# Reading a nanobody interface on a PilZ domain

The surface covered by this nanobody lay across several β-strands of its target, a PilZ domain-containing protein from Alphaproteobacteria, and extended onto nearby loops and the N-terminal tail. It combined nonpolar patches with many arginines. All structures and binding outcomes described here were computed predictions, and none came from an assay.

Target sequence: MTNNRTFVRIQTGGRISTTGKIFADSRSPTIDCTVIDLSARGACLDVHGTVEIPKRFTFLHGGLKKSCRILWQKGRRIGVSF

Starting nanobody: EVKLVESGGGLVQPGGSLRLSCAASGFTFSGYVDGWYRQTPGKQRDLVADILNDGDTKYGDSVKGRFTISRDNTKNTVYLQMNSLKPEDTAVYYCARIGYQGEKFYEYWGQGTQVTVSS

Predicted complex (target, then binder):
Amino acid sequence: MTNNRTFVRIQTGGRISTTGKIFADSRSPTIDCTVIDLSARGACLDVHGTVEIPKRFTFLHGGLKKSCRILWQKGRRIGVSF
Amino acid sequence: EVKLVESGGGLVQPGGSLRLSCAASGFTFSGYVDGWYRQTPGKQRDLVADILNDGDTKYGDSVKGRFTISRDNTKNTVYLQMNSLKPEDTAVYYCARIGYQGEKFYEYWGQGTQVTVSS
Repeated sequence: MTNNRTFVRIQTGGRISTTGKIFADSRSPTIDCTVIDLSARGACLDVHGTVEIPKRFTFLHGGLKKSCRILWQKGRRIGVSF
Repeated sequence: EVKLVESGGGLVQPGGSLRLSCAASGFTFSGYVDGWYRQTPGKQRDLVADILNDGDTKYGDSVKGRFTISRDNTKNTVYLQMNSLKPEDTAVYYCARIGYQGEKFYEYWGQGTQVTVSS
């Protein structure tokens, strides 16, 4: 029996893409990312470029800041917990 | 079958301690966040504590310093040690596991265990 499973799917709002920014620290430029999946509890982000992302960072999306912790990284993709 | 089973709730006096356990089974995805949430009637579930795959932890402000989350990977079990309990800690406590499969989040919740702190 499947127990309390919740699937959260991103709705991009019909524009070209859903974008966000990663703020790693105050001394580094922001890093662009694409939001692949998003929920109340976390996200999958496609990180643009080759910059190393710290374990904890601020994710800027939709005019809001979210504190994030990296759960996993695979290529350009990272899973984060809010 | 994917399951989360909580245990260890009950009635305790203020200042007392309880240890909650959450046994997890049947999970096949690659990353987890295990956590404890609590809910009082008419309110949303609030984060109590969580623990990431790498052992990093986060606590709700009202429980920091009194509660400790831990995990025993050999038993696939997550614990919440609750010390210095207060009446305001009274709630249903839920175990949750949040994980990935591919690009998607999945959330699983246990059925909850009641914790009551009163004289």

Residues are numbered sequentially along each chain, without an antibody numbering scheme. At the start, the binder's CDR2 loop faced target Lys55, Arg56, Arg69 and Leu71, and CDR1 also reached Leu71. CDR3 covered target Arg41 through Cys44, along with Leu71, Trp72 and Arg77. Each variant carried one mutation and was compared with the current lead, the best design up to that point.

## The N-terminal tail and the strand bearing target Leu71

With Y108E in place, the target was predicted to be engaged about as well as by the starting design. Binder Tyr108, at the end of CDR3, had rested against target Arg5, whereas glutamate found no steady partner. Packing shifted elsewhere in CDR3, so the lost contact may have been minor or compensated. The mutation was not kept.

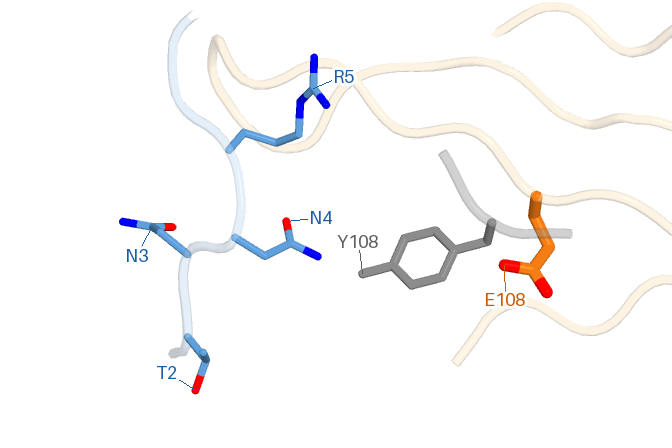
Y108E beside target Asn3, Asn4 and Arg5, with the old side chain in gray, the new one in orange and target residues in blue. Here and below, any dashes link polar atoms that lie close in one sampled model; only those that persist from model to model count as bonds in the text.

V33L: predicted binding improved over the current lead. Both valine and leucine at this CDR1 position touched target Leu71. Elsewhere, the backbone of binder Thr57 gained a hydrogen bond to target Arg56, and CDR3 rearranged its packing around target Arg41 and Ala43. The longer nonpolar side chain may have helped the neighboring loops settle. V33L was carried forward.

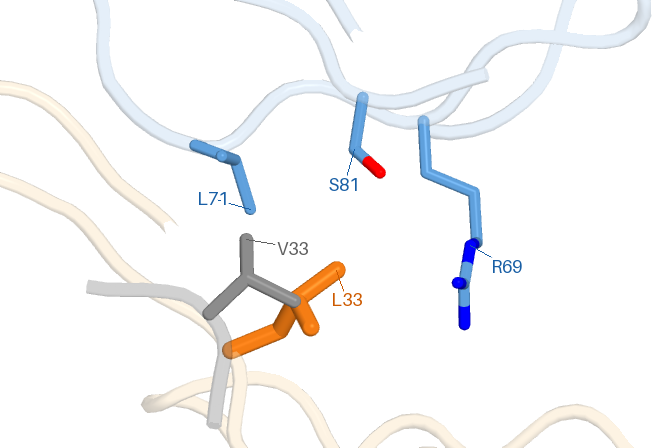
V33L with target Arg69, Leu71 and Ser81.

L52Y was evaluated for its effect on binding, and the prediction was unfavorable. Tyrosine in CDR2 lay against target Arg69 and Leu71, as leucine had. However, binder Asp50 lost its salt bridge to Arg69, and binder Thr57 lost its new hydrogen bond. The bulkier ring probably disturbed the surrounding polar network, and Leu52 stayed.

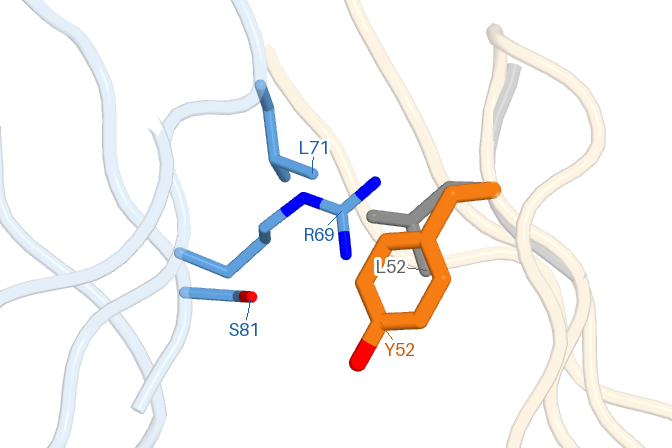
L52Y with target Arg69, Leu71 and Ser81, the old binder overlaid on the new pose.

## The aromatic residues of CDR3

The F105Y variant was modelled as binding less strongly than the current lead. Binder Phe105 had lain against target Arg41 and Gly42, and tyrosine kept those contacts while also reaching Ser39. Its hydroxyl gained no hydrogen bond to the target, so it may have paid a cost for leaving water without any return. Phe105 was retained.

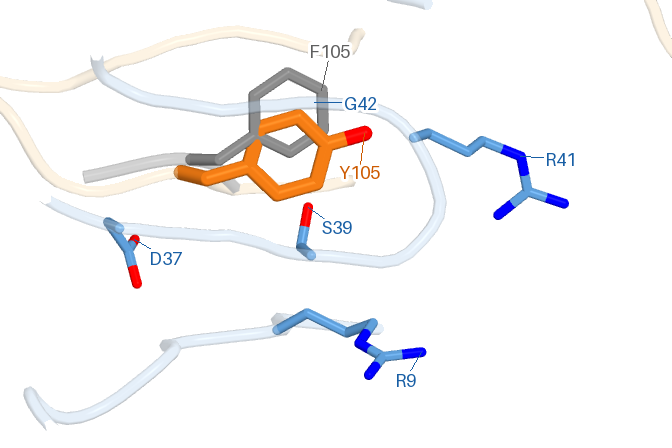
F105Y with target Ser39, Arg41 and Gly42, the old binder overlaid on the new pose.

When Y100F was applied to the binder, predicted binding went up. Tyr100 had formed hydrogen bonds to the backbone of target Ala43 and Val80. Phenylalanine gave these up but remained among target Ala43, Leu71, Trp72 and Gly79, and also met Cys44. Backbone hydrogen bonds appeared from binder Phe105 to target Asp37 and from binder Glu107 to target Asn4.

A buried hydroxyl trades bonds with water for bonds with protein, which need not be a net gain. This largely nonpolar site seemed to prefer the plain ring, and Y100F joined V33L in the current lead.

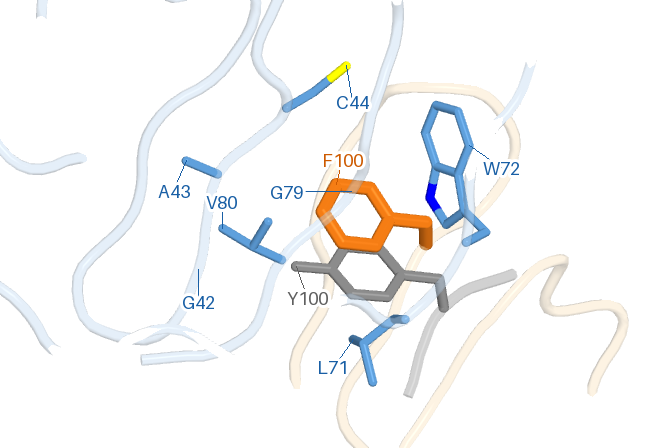
Y100F among target Ala43, Cys44, Leu71, Trp72, Gly79 and Val80.

## Around target Arg69 and Arg41

With L33D in place, predicted engagement of the target was far worse than with the current lead. Binder Leu33 had only grazed target Arg69, Leu71 and Ser81. Aspartate formed a salt bridge with Arg69 and a hydrogen bond to Ser81, but the pose shifted. Binder Asp50 and Asp56 lost their own bridges to Arg69, and binder Leu52 left Leu71. The new charge apparently competed for an arginine that was already well paired, so Leu33 stayed.

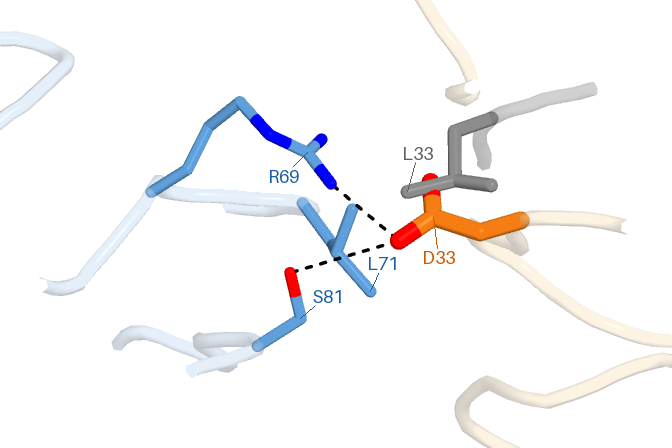
L33D with target Arg69, Leu71 and Ser81.

E107R: computed binding deteriorated sharply. Glu107 in CDR3 had lain along target Arg41 and formed a salt bridge with it. Arginine put a positive charge beside that same residue, and its backbone hydrogen bond moved from target Asn4 to Val8. Binder Trp109 also lost contact with Arg41. Turning attraction into repulsion was the likely cause, and the mutation was dropped.

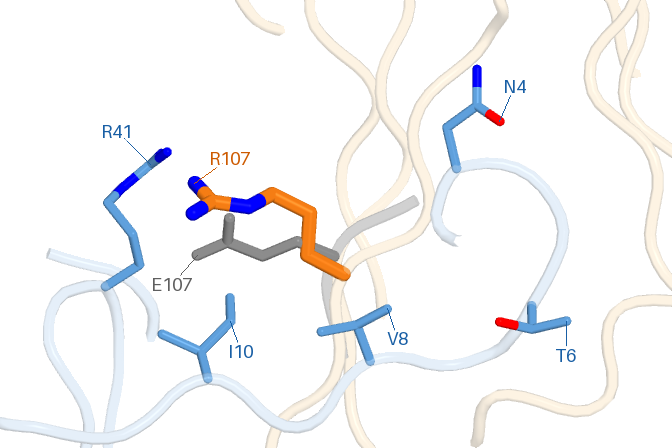
E107R with target Asn4, Val8 and Arg41.

I98L was assessed next, and its predicted effect on binding was favorable. Isoleucine at this CDR3 position had brushed target Arg41 and Leu71, while leucine brushed only Arg41. Binder Phe105 gained contact with target Ser81 and lost its backbone hydrogen bond to Asp37. These small changes did not clearly explain the gain, though moving the side-chain branch away from the backbone may have eased the loop's shape. I98L was carried forward.

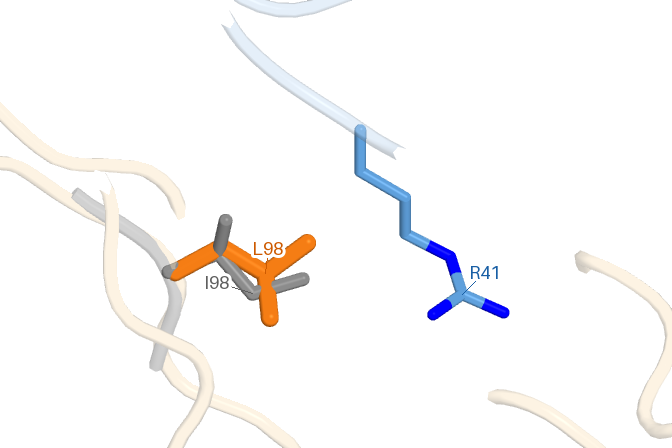
I98L beside target Arg41.

## The edges near target Arg5 and Leu71

The K104L variant was predicted to bind far less strongly than the current lead. Lys104 in CDR3 had rested against target Arg5 despite their like charges. Leucine lay against target Asp37 instead, and binder Phe105 lost contact with target Ser81. New contacts with the target's tail did not make up the difference. A nonpolar group beside a carboxylate may have been costly, but the contacts left the size of the loss unexplained. Lys104 stayed.

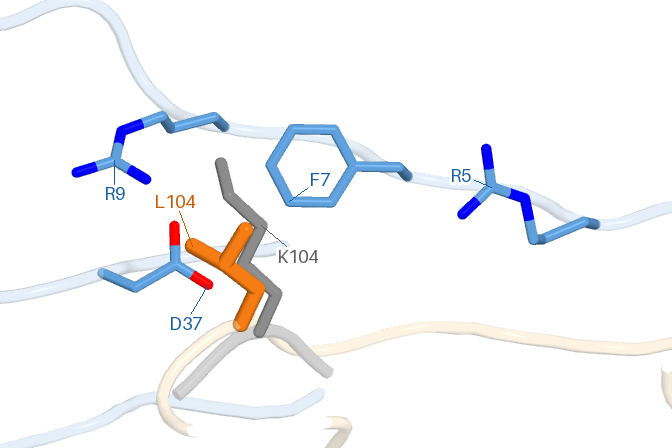
K104L with target Arg5, Phe7, Arg9 and Asp37.

When Y32H was applied, expected binding stayed roughly flat. Tyrosine and histidine at this CDR1 position each made only glancing contact with target Leu71, and no other contacts changed. Either ring seemed acceptable in so peripheral a place, and the current lead kept Tyr32.

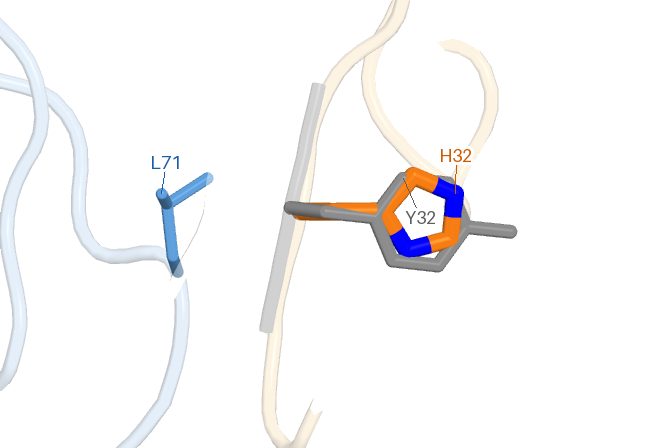
Y32H beside target Leu71.

With Y106D in place, the target was engaged less well in the prediction. Tyr106 in CDR3 had leaned on target Arg5, whereas aspartate made no lasting contact. An aromatic face can be a good partner for arginine's flat guanidinium group, and the short aspartate may have been unable to reach it despite the opposite charge. Tyr106 was retained.

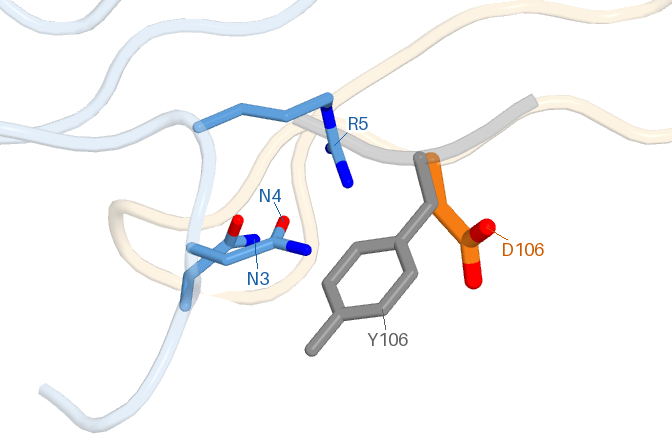
Y106D with target Asn3, Asn4 and Arg5.

N53F: modelled binding held about steady. Asn53 in CDR2 had scarcely reached target Leu71, and phenylalanine made fuller contact with it. The added packing brought no clear benefit, perhaps because much of the ring remained exposed to water. The mutation was not adopted.

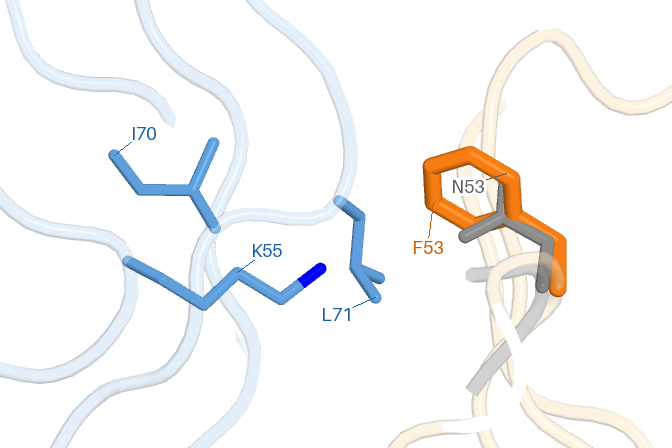
N53F with target Lys55, Ile70 and Leu71.

## CDR3 over target Arg41 and Gly42

F105D was evaluated, and the predicted effect on binding was strongly unfavorable. Binder Phe105 had covered target Arg41, Gly42 and Ser81. In a shifted pose, aspartate formed a salt bridge with target Arg9 and a hydrogen bond to Trp72. Binder Phe100 lost contact with target Ala43 and Gly79, as did binder Glu103 with target Cys44. Together with F105Y, this suggested that a fully nonpolar ring here helped seat CDR3. Phe105 stayed.

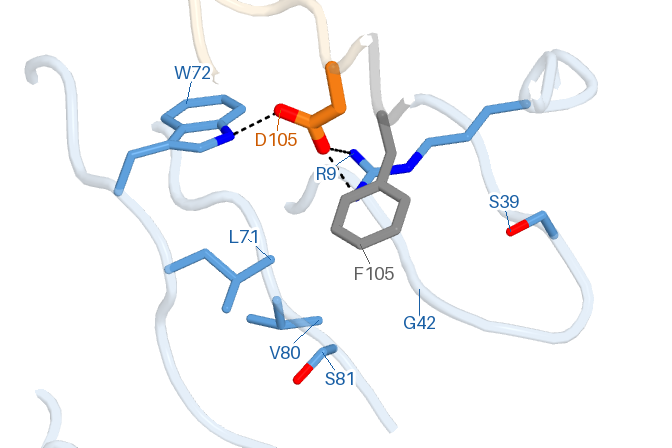
F105D with target Arg9, Gly42, Trp72 and Ser81.

The L98E variant was computed to bind far less strongly than the current lead. Glutamate replaced leucine's light touch on target Arg41 with a salt bridge, while binder Phe105 lost contact with target Ser81. The bridge may not have repaid the cost of placing a charge where leucine and isoleucine had both been accommodated, especially with binder Glu107 already paired to Arg41. Leu98 was kept.

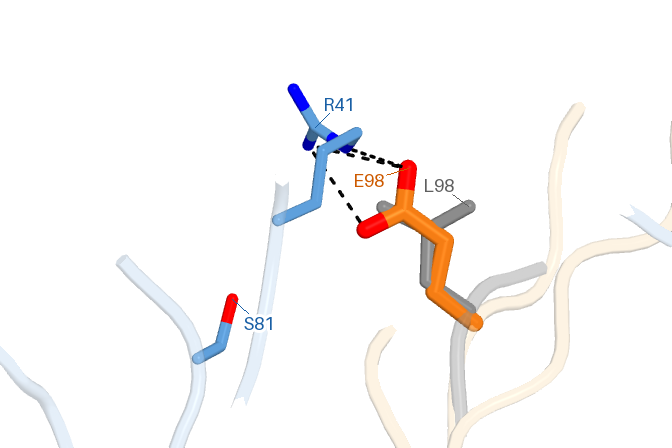
L98E with target Arg41 and Ser81.

When E107Y was applied, predicted binding fell steeply. Binder Glu107 had supplied both packing and a salt bridge to target Arg41. The tyrosine variant could not be placed reliably on the target, so its contacts could not be interpreted. As with E107R, the result pointed to a need for negative charge here, and Glu107 remained.

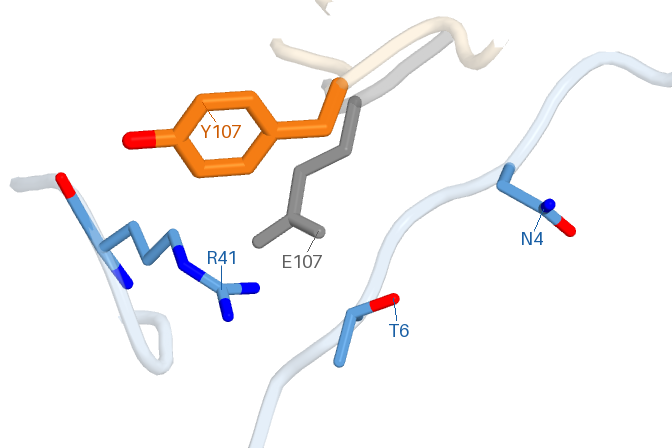
E107Y with target Asn4, Thr6 and Arg41, the variant overlaid on the earlier design's pose.

## CDR2 and CDR1 along target Arg69 to Trp72

With K58N in place, the target was predicted to be engaged about as well as by the current lead. Lys58 in CDR2 had lain against target Arg69, bringing like charges together. Asparagine kept the contact, removed the charge and formed a hydrogen bond to target Arg56. The tidier chemistry gave no clear advantage, possibly because water already screened the repulsion. Lys58 stayed.

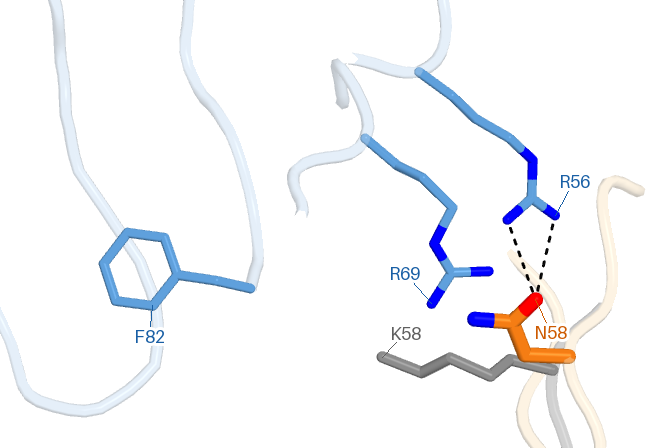
K58N with target Arg56, Arg69 and Phe82.

Y32M: predicted binding deteriorated relative to the current lead. Where binder Tyr32 had only skimmed target Leu71, methionine pressed against both Leu71 and Trp72. Other contacts were gained too, but binder Phe100 lost target Val80 and binder Phe105 lost target Ser81. Since histidine had been tolerated, the flexible methionine may have reached far enough inward to disturb CDR3. The mutation was set aside.

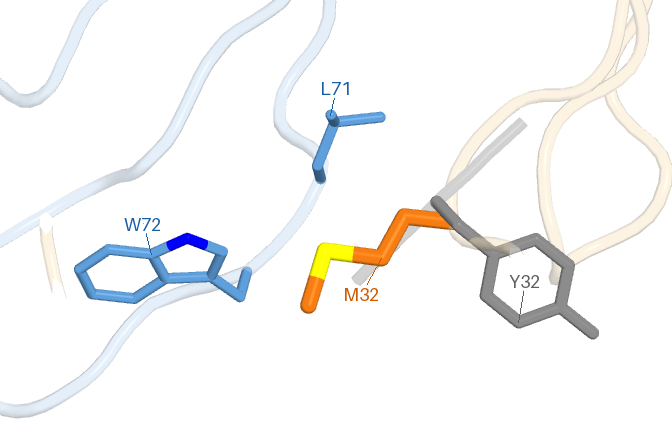
Y32M with target Leu71 and Trp72.

## The interface as a whole

The best design overall combined V33L, I98L and Y100F. It was predicted to bind far better than the starting nanobody, and its interface was modelled with confidence.

Final nanobody: EVKLVESGGGLVQPGGSLRLSCAASGFTFSGYLDGWYRQTPGKQRDLVADILNDGDTKYGDSVKGRFTISRDNTKNTVYLQMNSLKPEDTAVYYCARLGFQGEKFYEYWGQGTQVTVSS

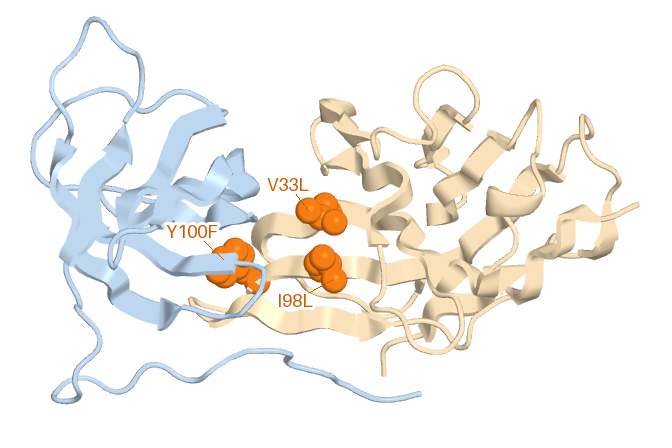
The final complex, with the target in pale blue, the binder in pale orange and the side chains that differ from the start as orange spheres.

The predictions favored a binder with nonpolar rings at the center of CDR3: Phe100 against target Ala43, Leu71, Trp72, Gly79 and Val80, and Phe105 over target Arg41, Gly42 and Ser81. Phenylalanine outranked tyrosine at both positions. Leucine was the preferred residue among those tried at binder positions 33, 52 and 98, although Leu33 and Leu98 made little direct contact.

Around that center, the favored design met the target's positive charges with acids. Binder Glu107, paired with target Arg41, tolerated neither replacement. Binder Asp50, Asp54 and Asp56 engaged the target's Lys55, Arg56 and Arg69 cluster, and binder Glu103 paired with target Arg77, though no mutation tested these directly. Near target Arg5, the predictions favored keeping binder Lys104 and Tyr106. Binder positions 53, 58 and 108 each accepted the substitution tried, and position 32 accepted histidine but fared worse with methionine.

The predictions argued against extra bulk at binder position 52 and against acids at positions 33, 98, 105 and 106. Even on this arginine-rich surface, they favored preserving the nonpolar center and the existing charge pairs over adding new salt bridges.